Engineer: An arginine stands out on a strand of this site, beside a hydrophobic patch and a helix rich in leucine and isoleucine. The target is the ATP synthase epsilon chain from Rhodospirillales: MSDLSLIITTPTSVAAQLTGLRHLRAEDASGAFGIWPGHADLLTALAISVISWRGADGREGHCAVRGGVLTIRDGARIAVATREAVPGDDLRALEHDVLARFRRNVEEEGEARSGARRMHLAAIRHILAYLRPDRRRSENPGGPFAPTPDGGEDAP

The starting minibinder has 72 residues: MSRFERIYEKLAERMGSEDAFLERVERFAREEDEDDEPDEGGAVLALLEFLAYEVKSGEMKADEALRIIAEN

Predicted starting complex, target first:
């Protein structure tokens, strides 16, 4: 009954929001997989890869993603959260140009054994530092209190 | 309350304490990198990636993780 719906978000934007999809292809560490309506609920971490979909009218779309997470709920609602998303009409161009750039950006953000894993682990380490400020209190000499309050000081 | 804080509090509650949550996060994190300042969007994405890791490792059921994501 339901067609698939897809939303692709980054930390700052909605890169795609679509309905009426019949099929979606994605890739995680175990390889590429297909999603049709009625698919079991799923949570998986995405590879640096291209997500591809086909609508009921037969039109295809593609989006390169730099890691992230894909979820499926209610047999049809697909959400992707990723660090960077680049939609495009040409799968080969996305794979050749965009994914190569993503892999290079991961290397530039960390030098040694760096990659998407290193980037999200760094964010998790900052979670730990935020939760336990007494362990690493070298950056805030004037204020022993909790980190800056949220709410009015973030983006809009 | 930020989305990061909502998800963080759910995970700490789910795991019984902040210490239990932090021990699991430390097992997930193998190398320390202190170069970047976190923004909320990136930190939320890291929590989502942690949830995917917990489900893959068998420490959490997928439907529970999906509820945390959907409700927060």
């Amino acid at each position: 009954m339901s067609d698939l719906s897809l939303i692709i978000t980054t930390p700052t934007s909605v890169a795609a929001q679509l309905t009426g999809l019949r099929h979606l292809r994605a890739e995680d560490a175990s390889g590429a997989f297909g999603i049709w309506p009625g698919h079991a609920d799923l949570l998986t971490a995405l590879a640096i890869s291209v997500i591809s979909w086909r609508g009921a009218d037969g039109r295809e779309g593609h989006c390169a993603v730099r890691g992230g997470v894909l979820t499926i709920r209610d047999g049809a609602r697909i959400a992707v959260a990723t660090r960077e998303a680049v939609p495009g009409d040409d799968l080969r161009a996305l794979e050749h140009d965009v994914l190569a750039r993503f892999r290079r950006n991961v290397e530039e953000e960390g030098e040694a054994r760096s990659g998407a894993r290193r980037m999200h682990l760094a964010a998790i380490r900052h979670i730990l530092a935020y939760l336990r400020p007494d362990r690493r209190r070298s950056e805030n000499p004037g204020g022993p209190f909790a980190p800056t309050p949220d709410g009015g000081e973030d983006a809009p | 309350m930020s989305r990061f804080e909502r998800i963080y509090e759910k995970l700490a509650e789910r795991m019984g304490s902040e210490d239990a949550f932090l021990e699991r996060v430390e097992r997930f994190a193998r190398e320390e990198d202190e170069d970047d300042e976190p923004d909320e969007g990136g930190a939320v994405l890291a929590l989502l990636e942690f949830l995917a890791y917990e489900v893959k490792s068998g420490e959490m059921k997928a439907d529970e993780a999906l509820r945390i994501i959907a409700e927060n």

How do they meet?

Analyst: Every structure and binding effect here is computed rather than measured. That arginine, target Arg83, forms a salt bridge with binder Glu49. The binder's third and fourth helices cover the target's strands, while its first two lie against the target helix from His120 to Leu131.

Engineer: The first trial changes binder Glu34 to Leu, Asp35 to Leu and Ala70 to Tyr. What happens?

Analyst: The modelled interface improves, and this becomes the parent sequence. In helix 4, Ala70 rests against target Arg73; tyrosine keeps that contact and hydrogen-bonds to target Thr71. The pose shifts, with loop residue Leu34 only grazing target His120 and Leu35 finding no steady partner.

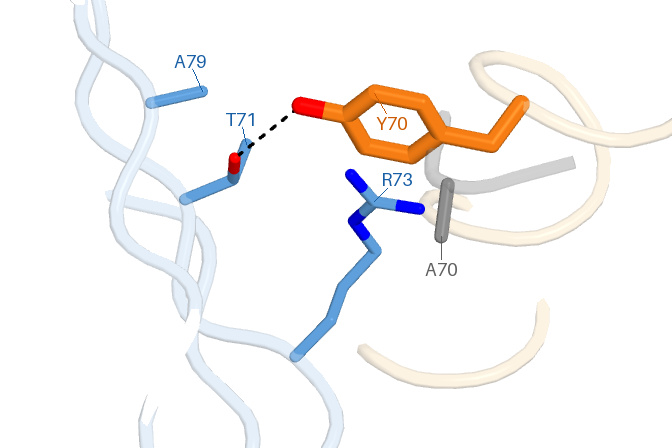
Ala70 to Tyr, with the old side chain gray, the new one orange, and target Thr71, Arg73 and Ala79 blue. Dashes in these pictures mark polar contacts in a single prediction; the text follows the consensus of the predictions, so the two can differ.

Engineer: What about returning Leu34 to Glu?

Analyst: Predicted binding is about the same, so the parent sequence stays. The leucine's faint contact with target His120 seems dispensable.

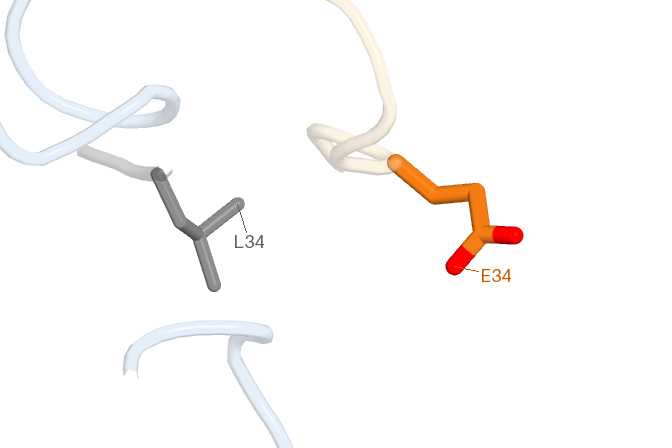
Leu34 to Glu, with the old binder laid onto the new pose and no target residue close enough to draw.

Engineer: And Leu35 to Asp?

Analyst: The modelled interface holds level, and Leu35 stays. Neither side chain engages the target steadily. Since either leucine can be reverted, Tyr70 probably accounts for the first trial's gain.

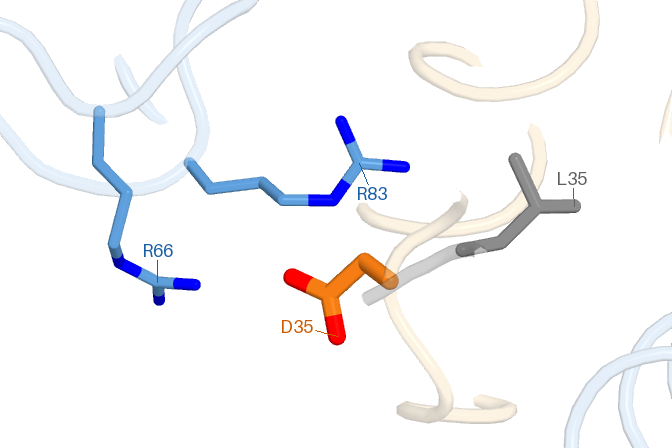
Leu35 to Asp near target Arg66 and Arg83, with the old binder laid onto the new pose.

Engineer: How do Ala29 to Phe, Leu45 to Gln and Ala65 to Val fare?

Analyst: They make a poorer predicted binder and are dropped. Phe29 reaches target Ile124 and Val65 meets target Leu43, but binder Ile69 loses that leucine. In helix 3, Gln45 still lies over target Ala81 to Arg83 and adds a hydrogen bond to Ala81's backbone. Burying a polar amide may cost more than that bond repays, though no replacement is isolated.

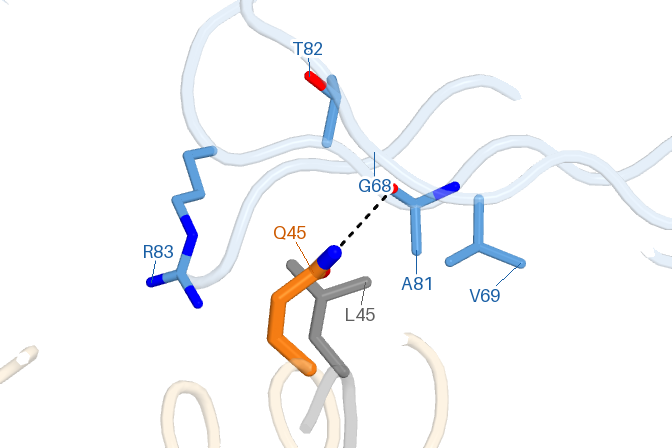
Leu45 to Gln among target Val69, Ala81, Thr82 and Arg83.

Engineer: What does Gly42 to Val do in helix 3?

Analyst: It is predicted to weaken binding, so glycine stays. Glycine only brushes target Pro11, whereas valine presses against it and the pose shifts. The branched side chain may crowd this spot or suit the helix poorly.

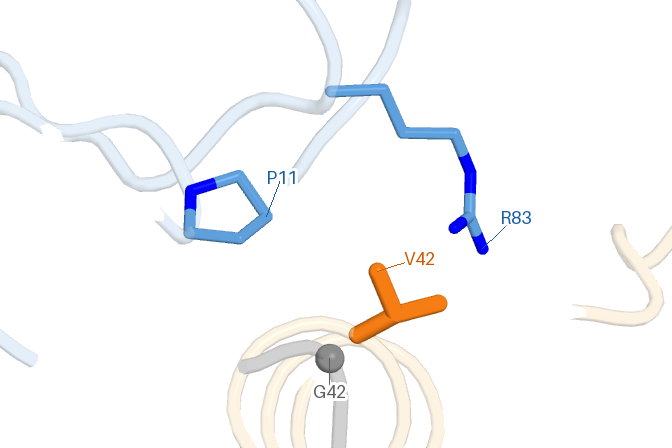
Gly42 to Val beside target Pro11 and Arg83.

Engineer: Take Glu26 to Lys with Glu37 to Asp.

Analyst: The modelled interface deteriorates, and neither is kept. Position 26, in helix 2, has no stable contact either way, and loop position 37 trades a glancing touch on target Arg113 for one on Pro11. These contacts don't explain the loss.

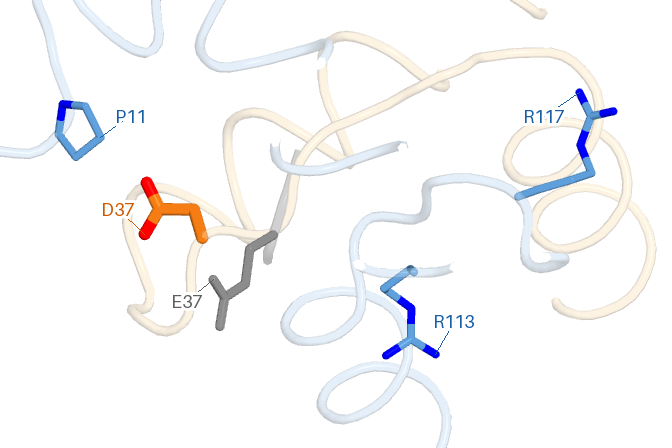
Glu37 to Asp with target Pro11, Arg113 and Arg117.

Engineer: And Glu26 to Met with Glu49 to Pro?

Analyst: That is a far poorer predicted binder, and it is set aside. Glu49 normally touches target Val69 and pairs with Arg83, but this variant cannot be placed reliably. Proline lacks the backbone amide hydrogen a helix needs, so it plausibly disrupts helix 3, although Met26 may contribute.

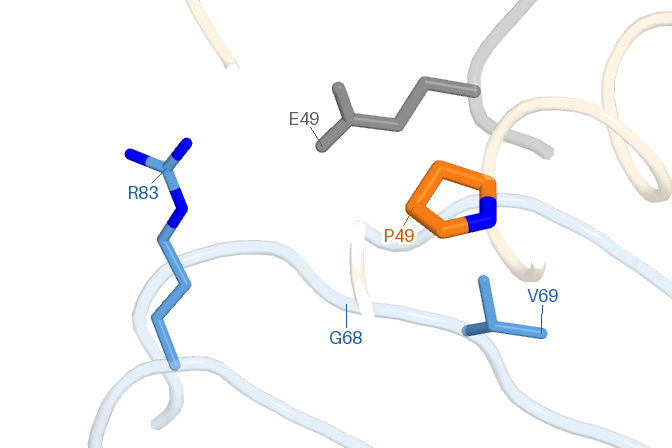
Glu49 to Pro with target Gly68, Val69 and Arg83.

Engineer: What comes of Leu35 to Asp, Glu40 to Val and Glu49 to Asp?

Analyst: Predicted binding hardly changes, and the parent sequence stands. Positions 35 and 40 remain unengaged, while the shorter Asp49 loses the bridge to target Arg83. Either that bridge matters little or new contacts compensate, such as binder Glu9 pairing with target Arg132.

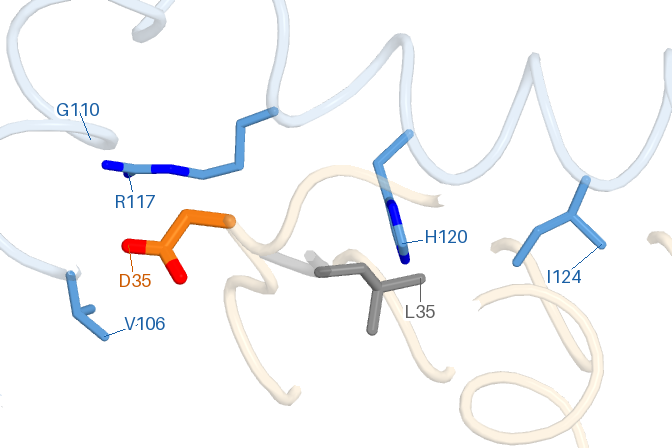
Leu35 to Asp with target Gly110, Arg117, His120 and Ile124.

Engineer: How about Glu26 to Leu, Asp39 to Ile and Lys56 to Leu?

Analyst: Together they are predicted to weaken binding greatly, and none carries forward. Beforehand, only Lys56 in helix 3 even skims the target, at Ala29; afterward, no trustworthy pose emerges. Removing acids may hurt against this arginine-rich site, but the contacts don't establish a cause.

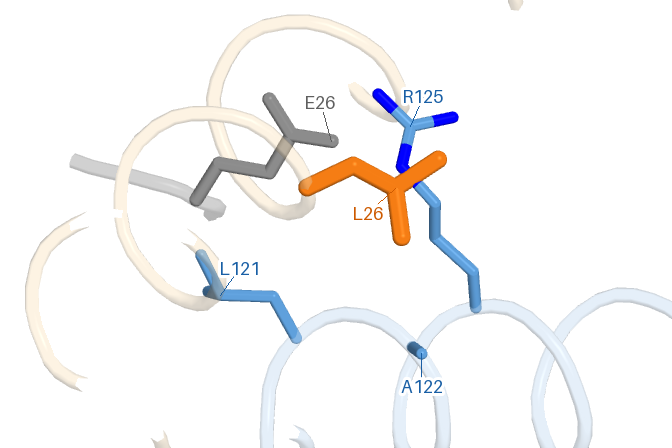
Glu26 to Leu near target Leu121, Ala122 and Arg125, with the variant laid onto the earlier pose.

Engineer: What follows from Asp36 to Pro, in the loop?

Analyst: The modelled interface improves greatly, giving a new parent sequence. Position 36 gives up a salt bridge with target Arg83 and settles against target Ile124. In the shifted pose, binder Leu35 meets target His120, and binder Arg3 hydrogen-bonds to the backbone of target Ala155. Proline may stiffen the loop in a shape that fits the target's hydrophobic helix.

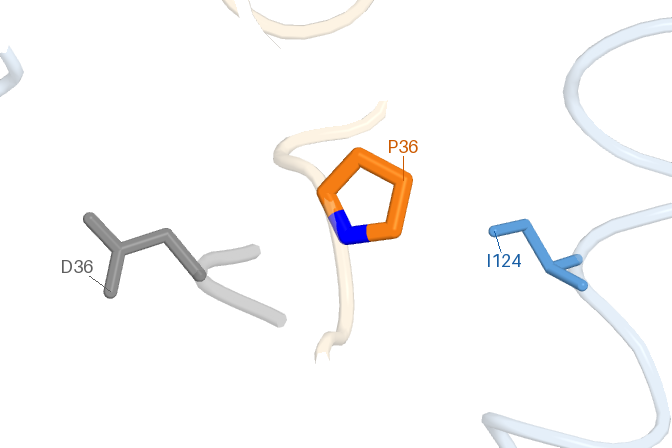
Asp36 to Pro beside target Ile124, with the old binder laid onto the new pose.

Engineer: And Phe4 to Tyr with Arg30 to Glu?

Analyst: The pair is predicted to strengthen binding, and both join the parent sequence. In helix 1, Tyr4 keeps target Leu131, leaves Leu128 and hydrogen-bonds to the backbone of Pro156, which a phenylalanine side chain cannot do. In helix 2, Glu30 sits more closely against target Leu121 than arginine does. Either could be responsible, and the gain comes despite binder Glu49 losing its salt bridge.

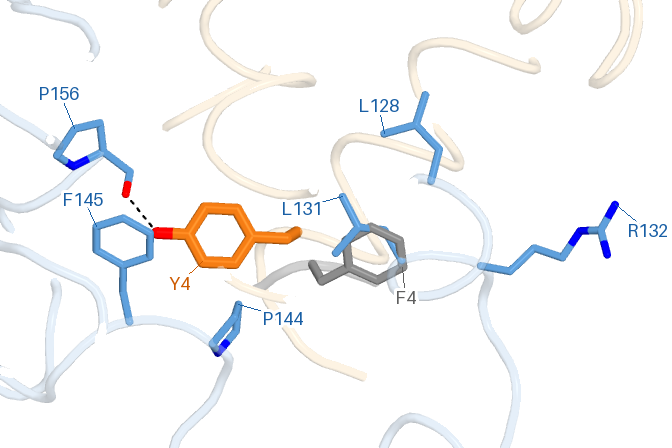
Phe4 to Tyr among target Leu128, Leu131, Phe145 and Pro156.

Engineer: What about Tyr4 to Leu with Tyr8 to Gln?

Analyst: The modelled interface deteriorates sharply, so both tyrosines stay. Leu4 makes no lasting contact. Tyr8 spans target Leu128, Leu131, Arg132 and Pro133, whereas glutamine scarcely reaches Leu131. This largely nonpolar surface seems to favor broad rings, though their separate shares are unknown.

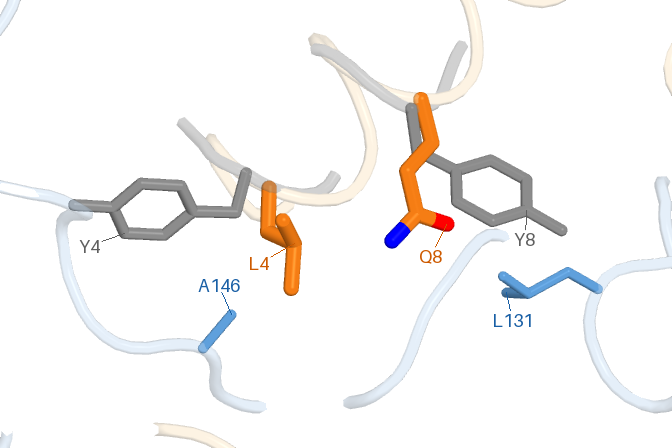
Tyr4 to Leu and Tyr8 to Gln near target Leu131 and Ala146, with the old binder laid onto the new pose.

Engineer: How does Leu35 to Pro fare?

Analyst: It is a poorer predicted binder and is not kept. Leu35 now lies against target Arg113 and His120, with a backbone hydrogen bond to Arg113. Proline touches target Arg83 instead, and binder Tyr4 loses target Pro156 as the pose moves. A proline next to Pro36 may overconstrain the loop.

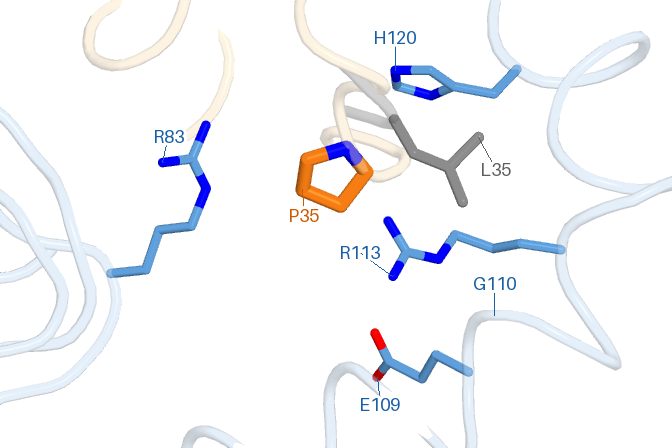
Leu35 to Pro with target Arg83, Arg113 and His120.

Engineer: Consider Tyr4 to Phe, Glu37 to Asp and Pro38 to Glu.

Analyst: These are predicted to weaken binding, leaving the parent sequence unchanged. Phe4 loses the hydrogen bond to target Pro156. Position 37 exchanges salt bridges with target Arg66 and Arg83 for one with Arg113, and Glu38 gives up proline's nonpolar contact with target Ile127. Any of these could matter.

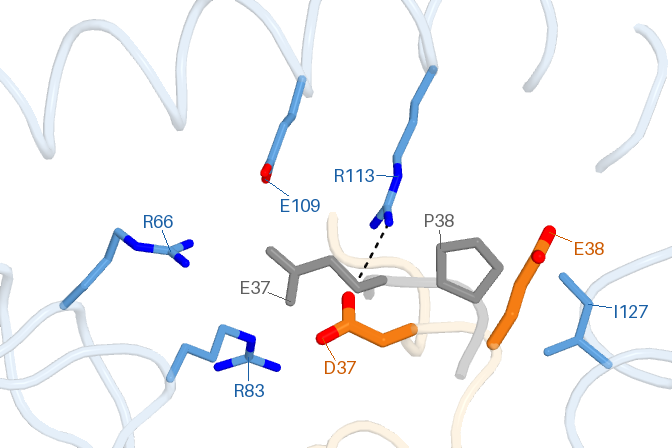
Glu37 to Asp and Pro38 to Glu with target Arg66, Arg83, Arg113 and Ile127.

Engineer: What does Val25 to Ala do in helix 2?

Analyst: The modelled interface deteriorates, so valine stays. It nestles against target Ile124 and Leu128, while alanine only grazes Leu128, probably leaving a hydrophobic gap.

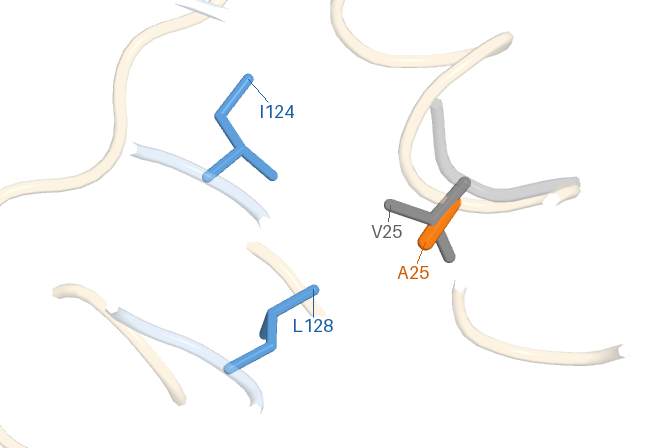
Val25 to Ala beside target Ile124 and Leu128.

Engineer: And Leu35 to Glu with Ala62 to Arg?

Analyst: Predicted binding is much the same, and neither is adopted. Glu35 loses the backbone bond to target Arg113 and the contact with His120. In helix 4, Arg62 hydrogen-bonds to the backbone of target Asp41, which alanine hardly reaches. The effects may cancel, or both may be small.

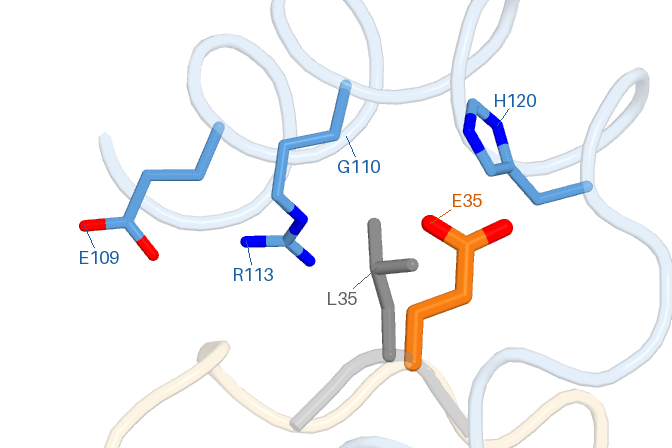
Leu35 to Glu with target Glu109, Gly110, Arg113 and His120.

Engineer: Which design comes out best overall?

Analyst: The one carrying Tyr4, Glu30, Leu34, Leu35, Pro36 and Tyr70. It has a confidently modelled interface and is a far better predicted binder than the start: MSRYERIYEKLAERMGSEDAFLERVERFAEEEDLLPEPDEGGAVLALLEFLAYEVKSGEMKADEALRIIYEN

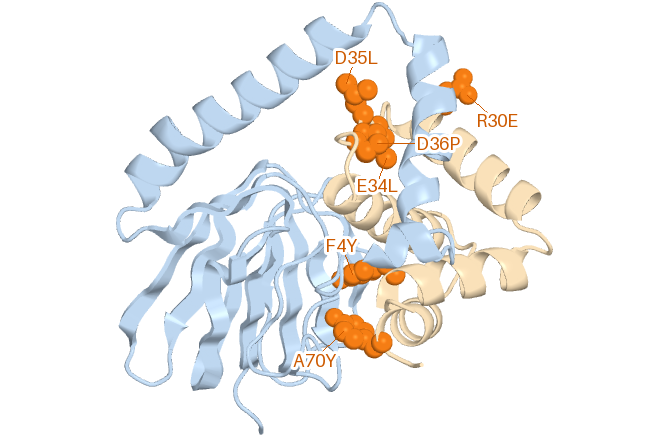
The whole final complex, with the target pale blue, the binder pale orange and side chains that differ from the start as orange spheres.

Engineer: So what does this target want from a binder?

Analyst: The predictions favor nonpolar cover for the target helix from Ile124 to Leu131. The clearest evidence is for binder Pro36 and Val25, with combined replacements supporting aromatic rings at 4 and 8. Tyrosines at 4 and 70 appear useful for both packing and hydrogen bonding, to target Pro156 and Thr71 respectively. Less certainly, the predictions favor binder Leu45 on the strands, Pro38 against target Ile127, and acids at 26, 37 and 39 facing target Arg125, Arg66 and Arg83.

They disfavor valine at binder position 42, proline at 35 and probably within helix 3, and trimming the side chains that cover the target's hydrophobic helix.